The target was a NIPSNAP protein from Enterobacterales, possibly a single domain of it. The binding site lay on its helices and combined a largely hydrophobic patch with several acidic side chains. The binder was a 113-residue nanobody, numbered sequentially along its chain rather than by an antibody convention. All structures were computed, and every effect on binding was estimated from those models rather than measured.

Target sequence: MKTVEILQYILRKGTGAAFHAIMQDISVPLHQQHGIDVVSFGNSLHDPDCYYLMRAFDNPESMATVLDSFYASADWRNGPREEIIHSIETKQ

Starting nanobody: QVQLQESGGGLVQPGGSLRLSCAASGTTVSRNTMGWYRQAPGKERELVASIFKKGATLYAESVEGRFTISRDNVKNTLYLQMNSLKPEDTAMYYCRDLNANSWGQGTQVTVSS

Co-folded model of the target and the binder:
């Protein structure tokens, strides 16, 4: 049984295309290199500044451990983190 | 608006080197996440190297150790140093400003004997 996390971001106005470029070409590949299954991601069809991310994990305990390790990694912290966090206005 | 102009491509023998340049205007290379992409005939465009706002770099596995991305903030120019070139590196190479979502026109690199 897998644990699926579904995140919805409200991005700063006008940043959706740049956010997606970084997600698609940098952040998602980094997730995969760290063993994180990114099931789905992208801009809302209605609002390009509304963005979703769906990630799968083996269980809730594994999810916490893997995400903590990923977000602590140098590749994340020195790479896409700043741009990703700066673009997010609201996380739901 | 943002304009990116690549140069430095050409024909080179296997094992050779090339340095690509991407001159930027309407944007500041040192303040943005920048990338070099390539597209070989019949393939999708792929990111080969990126440099982030704080200067950290990431490379595709296929080019790591052979390619180096860098920038010159005075000239507002992005570079790709390509060493130990292989026939599979043959592609059109594109500069991209990921924040502005802007592309250059590309420069052809051909690695052939």
């Amino acid at each position: 049984m897998k644990t699926v996390e579904i995140l919805q971001y409200i991005l700063r106005k006008g940043t959706g295309a740049a956010f997606h470029a970084i997600m698609q070409d940098i952040s998602v590949p980094l997730h995969q290199q760290h063993g994180i299954d990114v099931v789905s991601f992208g801009n809302s069809l209605h609002d390009p500044d509304c963005y979703y991310l769906m990630r799968a994990f083996d269980n809730p305990e594994s999810m916490a451990t893997v995400l903590d390790s990923f977000y602590a990694s140098a590749d994340w912290r020195n790479g896409p983190r700043e741009e990703i966090i700066h673009s997010i206005e609201t996380k739901q | 608006q943002v304009q990116l102009q690549e140069s430095g491509g050409g024909l080179v023998q296997p094992g050779g080197s090339l340095r690509l340049s991407c001159a930027a205007s309407g944007t500041t290379v040192s303040r943005n996440t920048m990338g070099w992409y390539r597209q070989a005939p019949g393939k999708e465009r792929e990111l080969v190297a990126s440099i982030f706002k704080k200067g950290a770099t990431l490379y595709a596995e296929s080019v790591e150790g052979r390619f180096t991305i860098s920038r010159d903030n005075v000239k507002n120019t992005l570079y790709l140093q390509m060493n130990s070139l292989k026939p599979e590196d043959t592609a059109m190479y594109y500069c991209r400003d990921l924040n502005a979502n802007s592309w250059g026109q590309g420069t052809q690199v051909t690695v052939s004997s």

In the starting model, CDR2 of the binder placed F52 against target I26, G79 and P80, A56 against N78, and L58 against L30, while K53 and K54 formed salt bridges with E83 and E82, respectively. In CDR3, L98 rested on target A21 and I22, and N99 hydrogen-bonded to E83. Target D25 was surrounded by binder R96 and the framework residues Y37 and L47. Each candidate was built from, and compared with, the best design so far, here called the working design.

## Candidate 1: F52I+N101I

With F52I+N101I, the nanobody was predicted to bind far worse. Binder F52 had covered target I26, G79 and P80, whereas N101 in CDR3 had no consistent partner. The variant could not be placed reliably on the target. Losing the flat aromatic ring was a plausible cause, but the swaps were not separated.

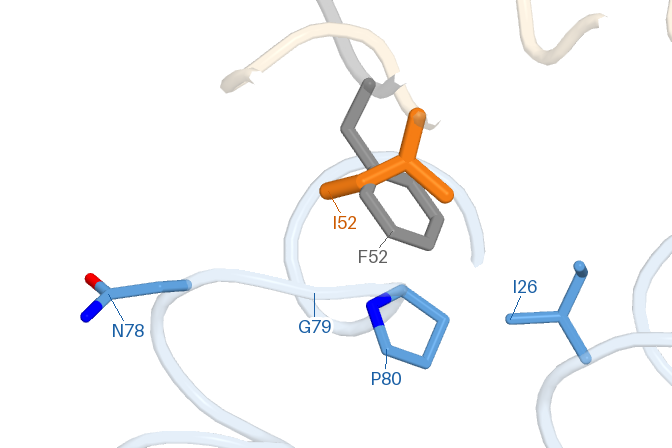
F52I is shown near target I26, N78, G79 and P80, with the old side chain gray, the new one orange and target residues blue. Only one of the repeated predictions is pictured each time, with dashes for its possible hydrogen bonds; only those that persist from model to model count as bonds in the text.

## Candidate 2: S50N+N99Y

S50N+N99Y greatly reduced predicted binding. Binder S50 in CDR2 had only grazed target I26, and N99 had hydrogen-bonded to E83. Both replacements were larger and may have crowded the interface, although the model was too uncertain to show this.

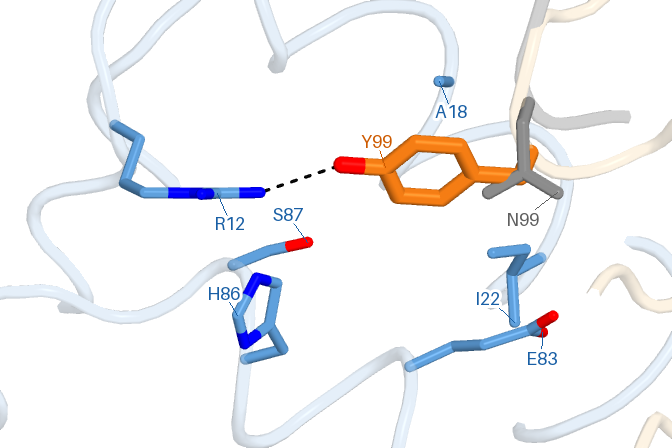
N99Y is shown with target A18, I22, E83, H86 and S87.

## Candidate 3: F52Y+A56P

Predicted affinity decreased sharply with F52Y+A56P. These CDR2 swaps added a hydroxyl to the ring facing target I26, G79 and P80, and constrained the binder backbone beside target N78. No dependable binding mode emerged, and either swap could have been responsible.

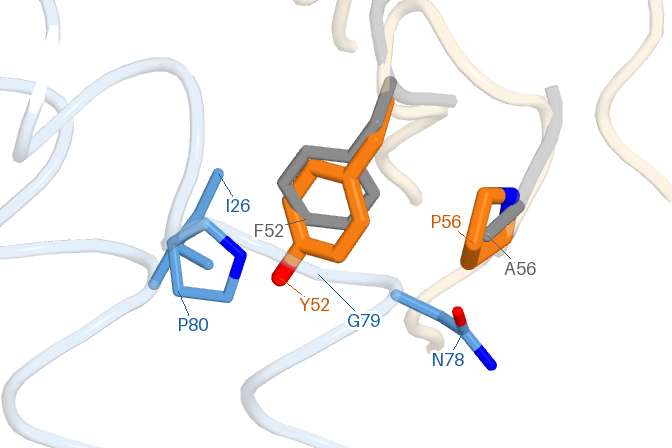
F52Y+A56P is shown with target I26, N78, G79 and P80.

## Candidate 4: K54W

The K54W variant was expected to be a weaker binder. The lysine had formed a salt bridge with target E82. Tryptophan instead lay against G79 and E82 and hydrogen-bonded to the backbone of N78. These new contacts apparently did not make up for losing a positive charge beside an acidic stretch of the target.

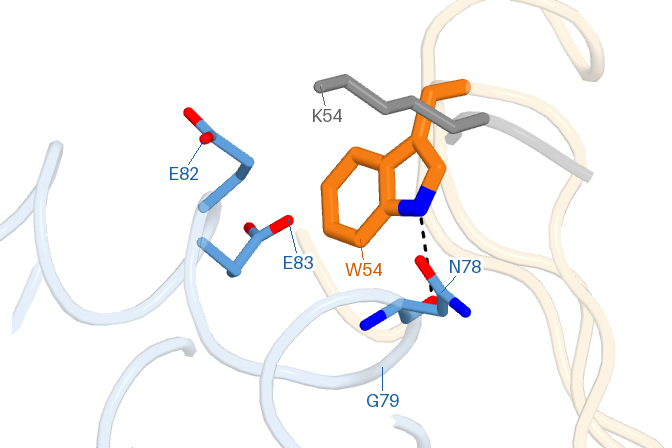
K54W is shown with target N78, G79, E82 and E83.

## Candidate 5: T33R+L98I

T33R+L98I was predicted to bind much worse. Binder T33 in CDR1 had been at the edge of contact with target I26, and L98 had rested on A21 and I22. The variant had no reliable placement. A long, charged arginine or a differently branched isoleucine might each have fitted this hydrophobic patch poorly.

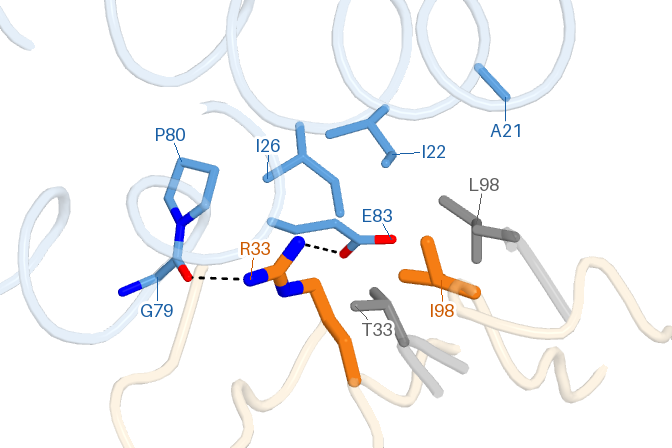
T33R+L98I is shown with target A21, I22, I26, P80 and E83.

## Candidate 6: T33D+F52L

For T33D+F52L, predicted binding was strongly reduced. Aspartate brought a negative charge toward an already acidic site, and leucine removed the ring that had covered target I26, G79 and P80. Both were possible liabilities, but the uncertain complex did not distinguish them.

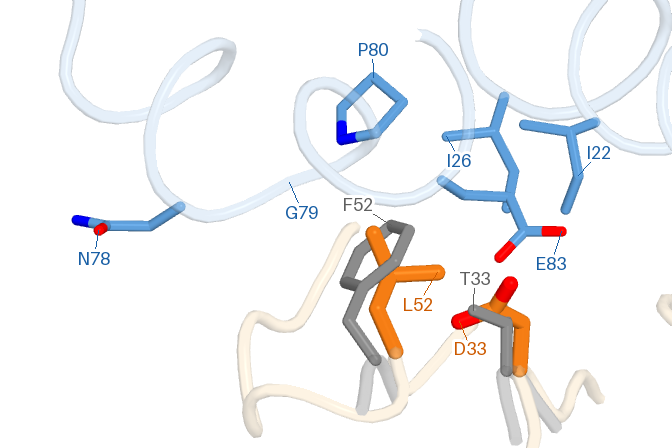
T33D+F52L is shown with target I22, I26, G79, P80 and E83.

## Candidate 7: F52L+L98R

F52L+L98R was expected to make a far weaker binder. The pair altered the hydrophobic contacts of both CDR2 and CDR3, putting a charge where leucine had met target A21 and I22. New contacts could not be assigned with confidence.

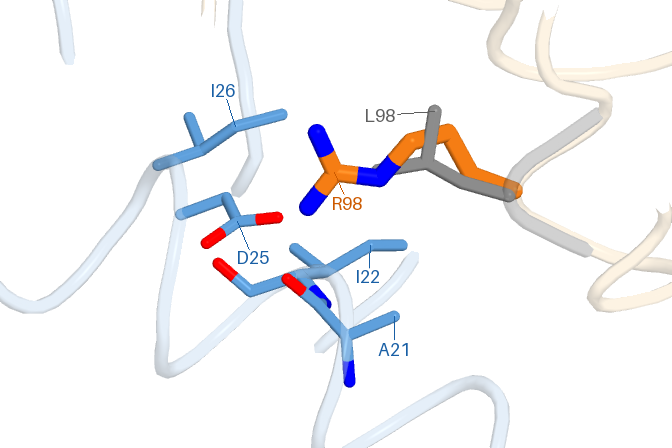
L98R is shown with target A21, I22, D25 and I26, with the variant laid onto the earlier design's pose.

## Candidate 8: L58V+N99F

Predicted affinity decreased with L58V+N99F. Valine shortened the binder side chain that had reached target L30, and phenylalanine could not supply the hydrogen bond from position 99 to target E83. Either loss might have mattered, but the modelled complex was too doubtful to tell.

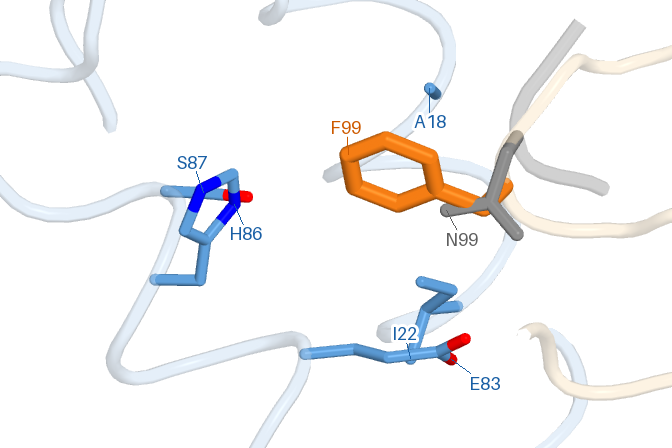
N99F is shown with target A18, I22, E83, H86 and S87.

## Candidate 9: F52Y+K54D

The F52Y+K54D variant was predicted to bind far worse, and its position on the target was unresolved. Aspartate would be expected to repel target E82, the former partner of binder K54. Its effect could not be separated from that of the tyrosine facing target I26, G79 and P80.

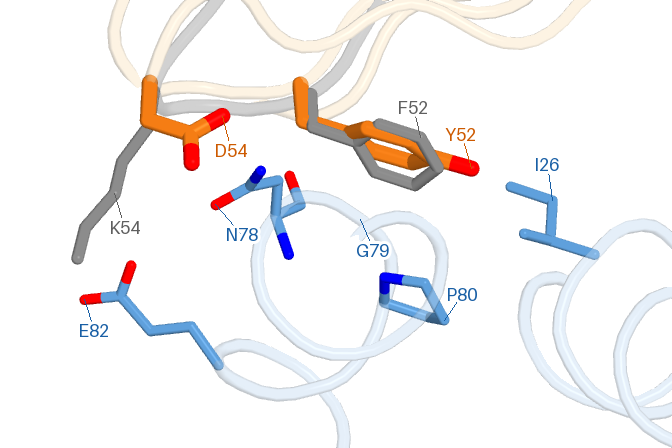
F52Y+K54D is shown with target I26, G79, P80 and E82, with the variant laid onto the earlier design's pose.

## Candidate 10: F52Y

F52Y alone greatly reduced predicted binding. A single added hydroxyl left the nanobody without a credible placement, suggesting that the surface formed by target I26, G79 and P80 offered little room or no polar partner for it. This swap could by itself have accounted for the outcomes of candidates 3 and 9.

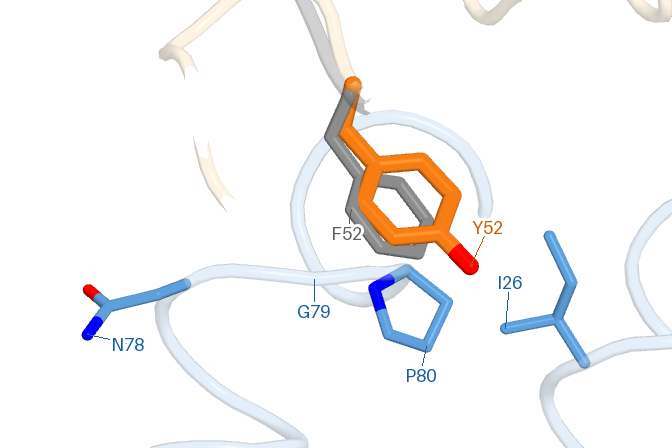
F52Y is shown with target I26, N78, G79 and P80, with the variant laid onto the earlier design's pose.

## Candidate 11: L98M+N101M

With L98M+N101M, predicted binding was improved. Binder M98 kept the leucine's contacts with target A21 and I22 and also reached I26, probably because its unbranched side chain was longer and more flexible. M101 lay against target A17, A18 and A21, where asparagine had made no lasting contact. Both swaps extended the hydrophobic coverage of CDR3, and both were carried into the working design.

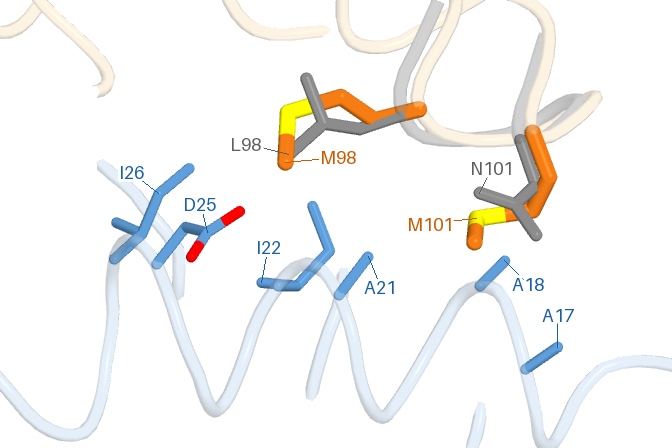
L98M+N101M is shown with target A17, A18, A21, I22 and I26.

## Candidate 12: S50W+F52D

S50W+F52D caused a large decrease in predicted affinity. A bulky ring replaced the small serine near target I26, and a carboxylate replaced the phenylalanine over I26, G79 and P80. Crowding and burial of a charge were both plausible, though no trustworthy complex was obtained.

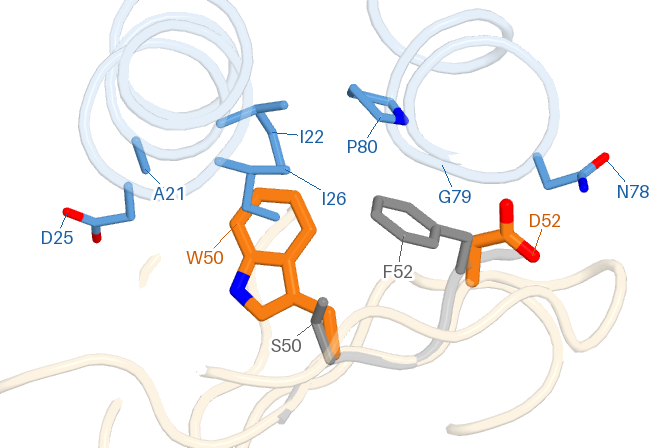
S50W+F52D is shown with target I22, I26, G79 and P80, with the variant laid onto the earlier design's pose.

## Candidate 13: L58R

L58R left predicted binding essentially unchanged. In the working design, binder L58 now lay against target D75, whereas arginine hydrogen-bonded to Q33 instead. The exchange of packing for a polar contact appeared roughly even, and the swap was not kept.

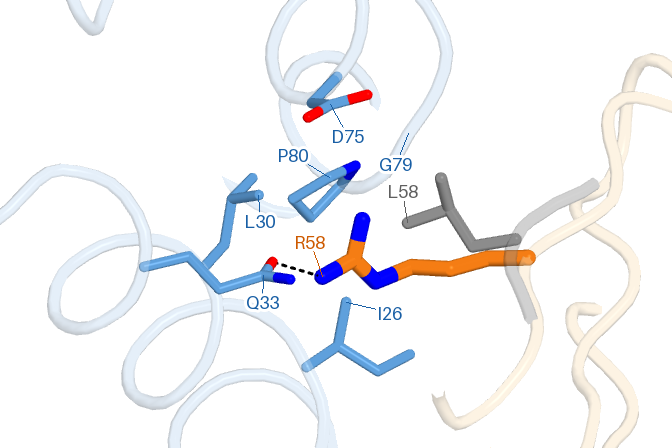
L58R is shown with target L30, Q33 and D75.

## Candidate 14: S50Q+R96F

The S50Q+R96F variant was expected to be a much weaker binder. Phenylalanine could not preserve the salt bridge from binder R96 to target D25, and glutamine added bulk near I26. The lost charge pairing was a reasonable explanation, but it was not tested alone and the variant's placement was unreliable.

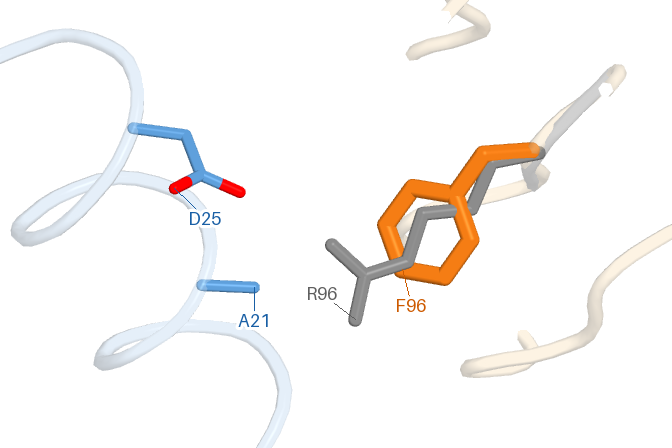
R96F is shown with target A21 and D25, with the variant laid onto the earlier design's pose.

## Candidate 15: T33I+L58R

T33I+L58R was predicted to bind better. Binder T33 had contacted target I22 in the working design, and the larger, nonpolar isoleucine reached both I22 and E83. R58 gave up the leucine's contact with target D75, lay along L30 and hydrogen-bonded to Q33. Because L58R alone had been neutral, the gain probably came from T33I, either by itself or in concert with the arginine. Both swaps joined the working design.

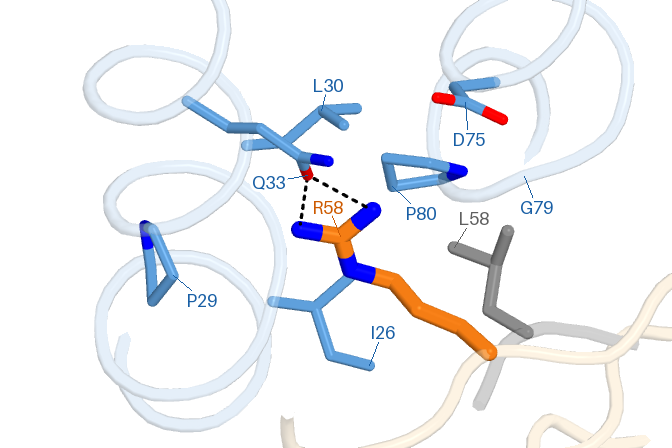
L58R is shown with target L30, Q33 and D75.

## Candidate 16: M101N

Predicted affinity increased with M101N, which restored the starting residue. Methionine had contacted target A17, A18 and A21, whereas asparagine touched only A18. Elsewhere, binder K53 switched its salt bridge from target E83 to E82. The contacts did not clearly explain the gain, but the result suggested that L98M had been the useful swap in candidate 11. The reversion was kept.

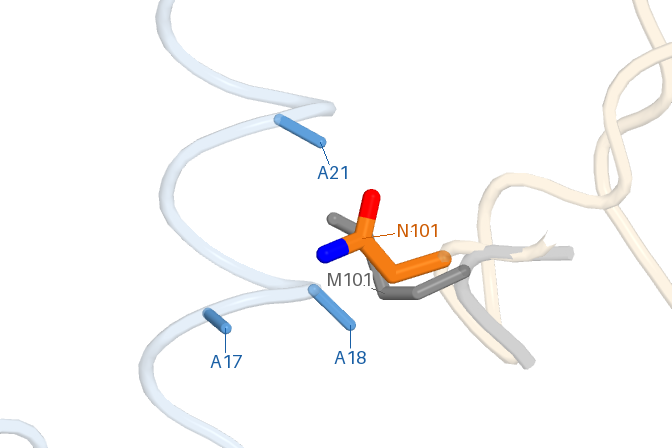
M101N is shown with target A17, A18 and A21.

## Final design

Candidate 16 was the best design overall. It differed from the start by T33I+L58R+L98M, had a confidently modelled interface and was predicted to bind far better.

Final nanobody: QVQLQESGGGLVQPGGSLRLSCAASGTTVSRNIMGWYRQAPGKERELVASIFKKGATRYAESVEGRFTISRDNVKNTLYLQMNSLKPEDTAMYYCRDMNANSWGQGTQVTVSS

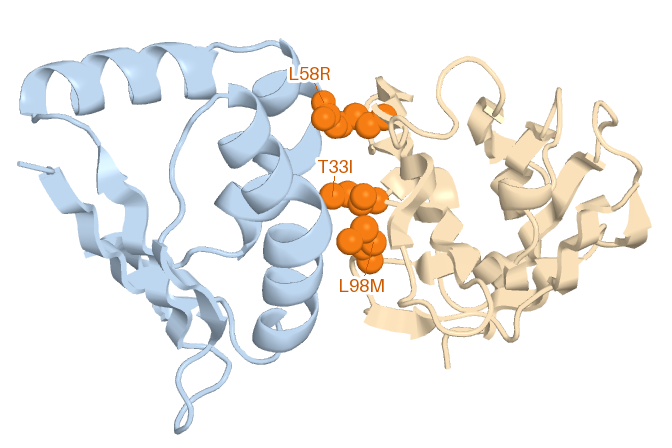
The whole final complex is shown with the target pale blue, the binder pale orange and the side chains that differ from the start as orange spheres.

## What the predictions favored

The predictions favored nonpolar binder side chains over target A21, I22, I26, G79 and P80: phenylalanine at 52, methionine at 98 and isoleucine at 33. Polar and charged residues surrounded this core. Binder R96 and Y37 engaged target D25 with L47 alongside, and K53 paired with E82. R58 bonded to Q33 and, in the final model, formed a salt bridge with D75, although that swap had been neutral alone. Lysine was preferred to tryptophan at 54, even though its salt bridge was absent from the final model, and asparagine to methionine at 101.

The clearest swap to avoid was F52Y, and every candidate that altered F52 was predicted to bind far worse. Larger residues at 50, aromatics at 99, charges at 33 or 98, aspartate at 54 and loss of R96 also accompanied reduced predicted binding, but only in pairs, so their individual costs remained uncertain.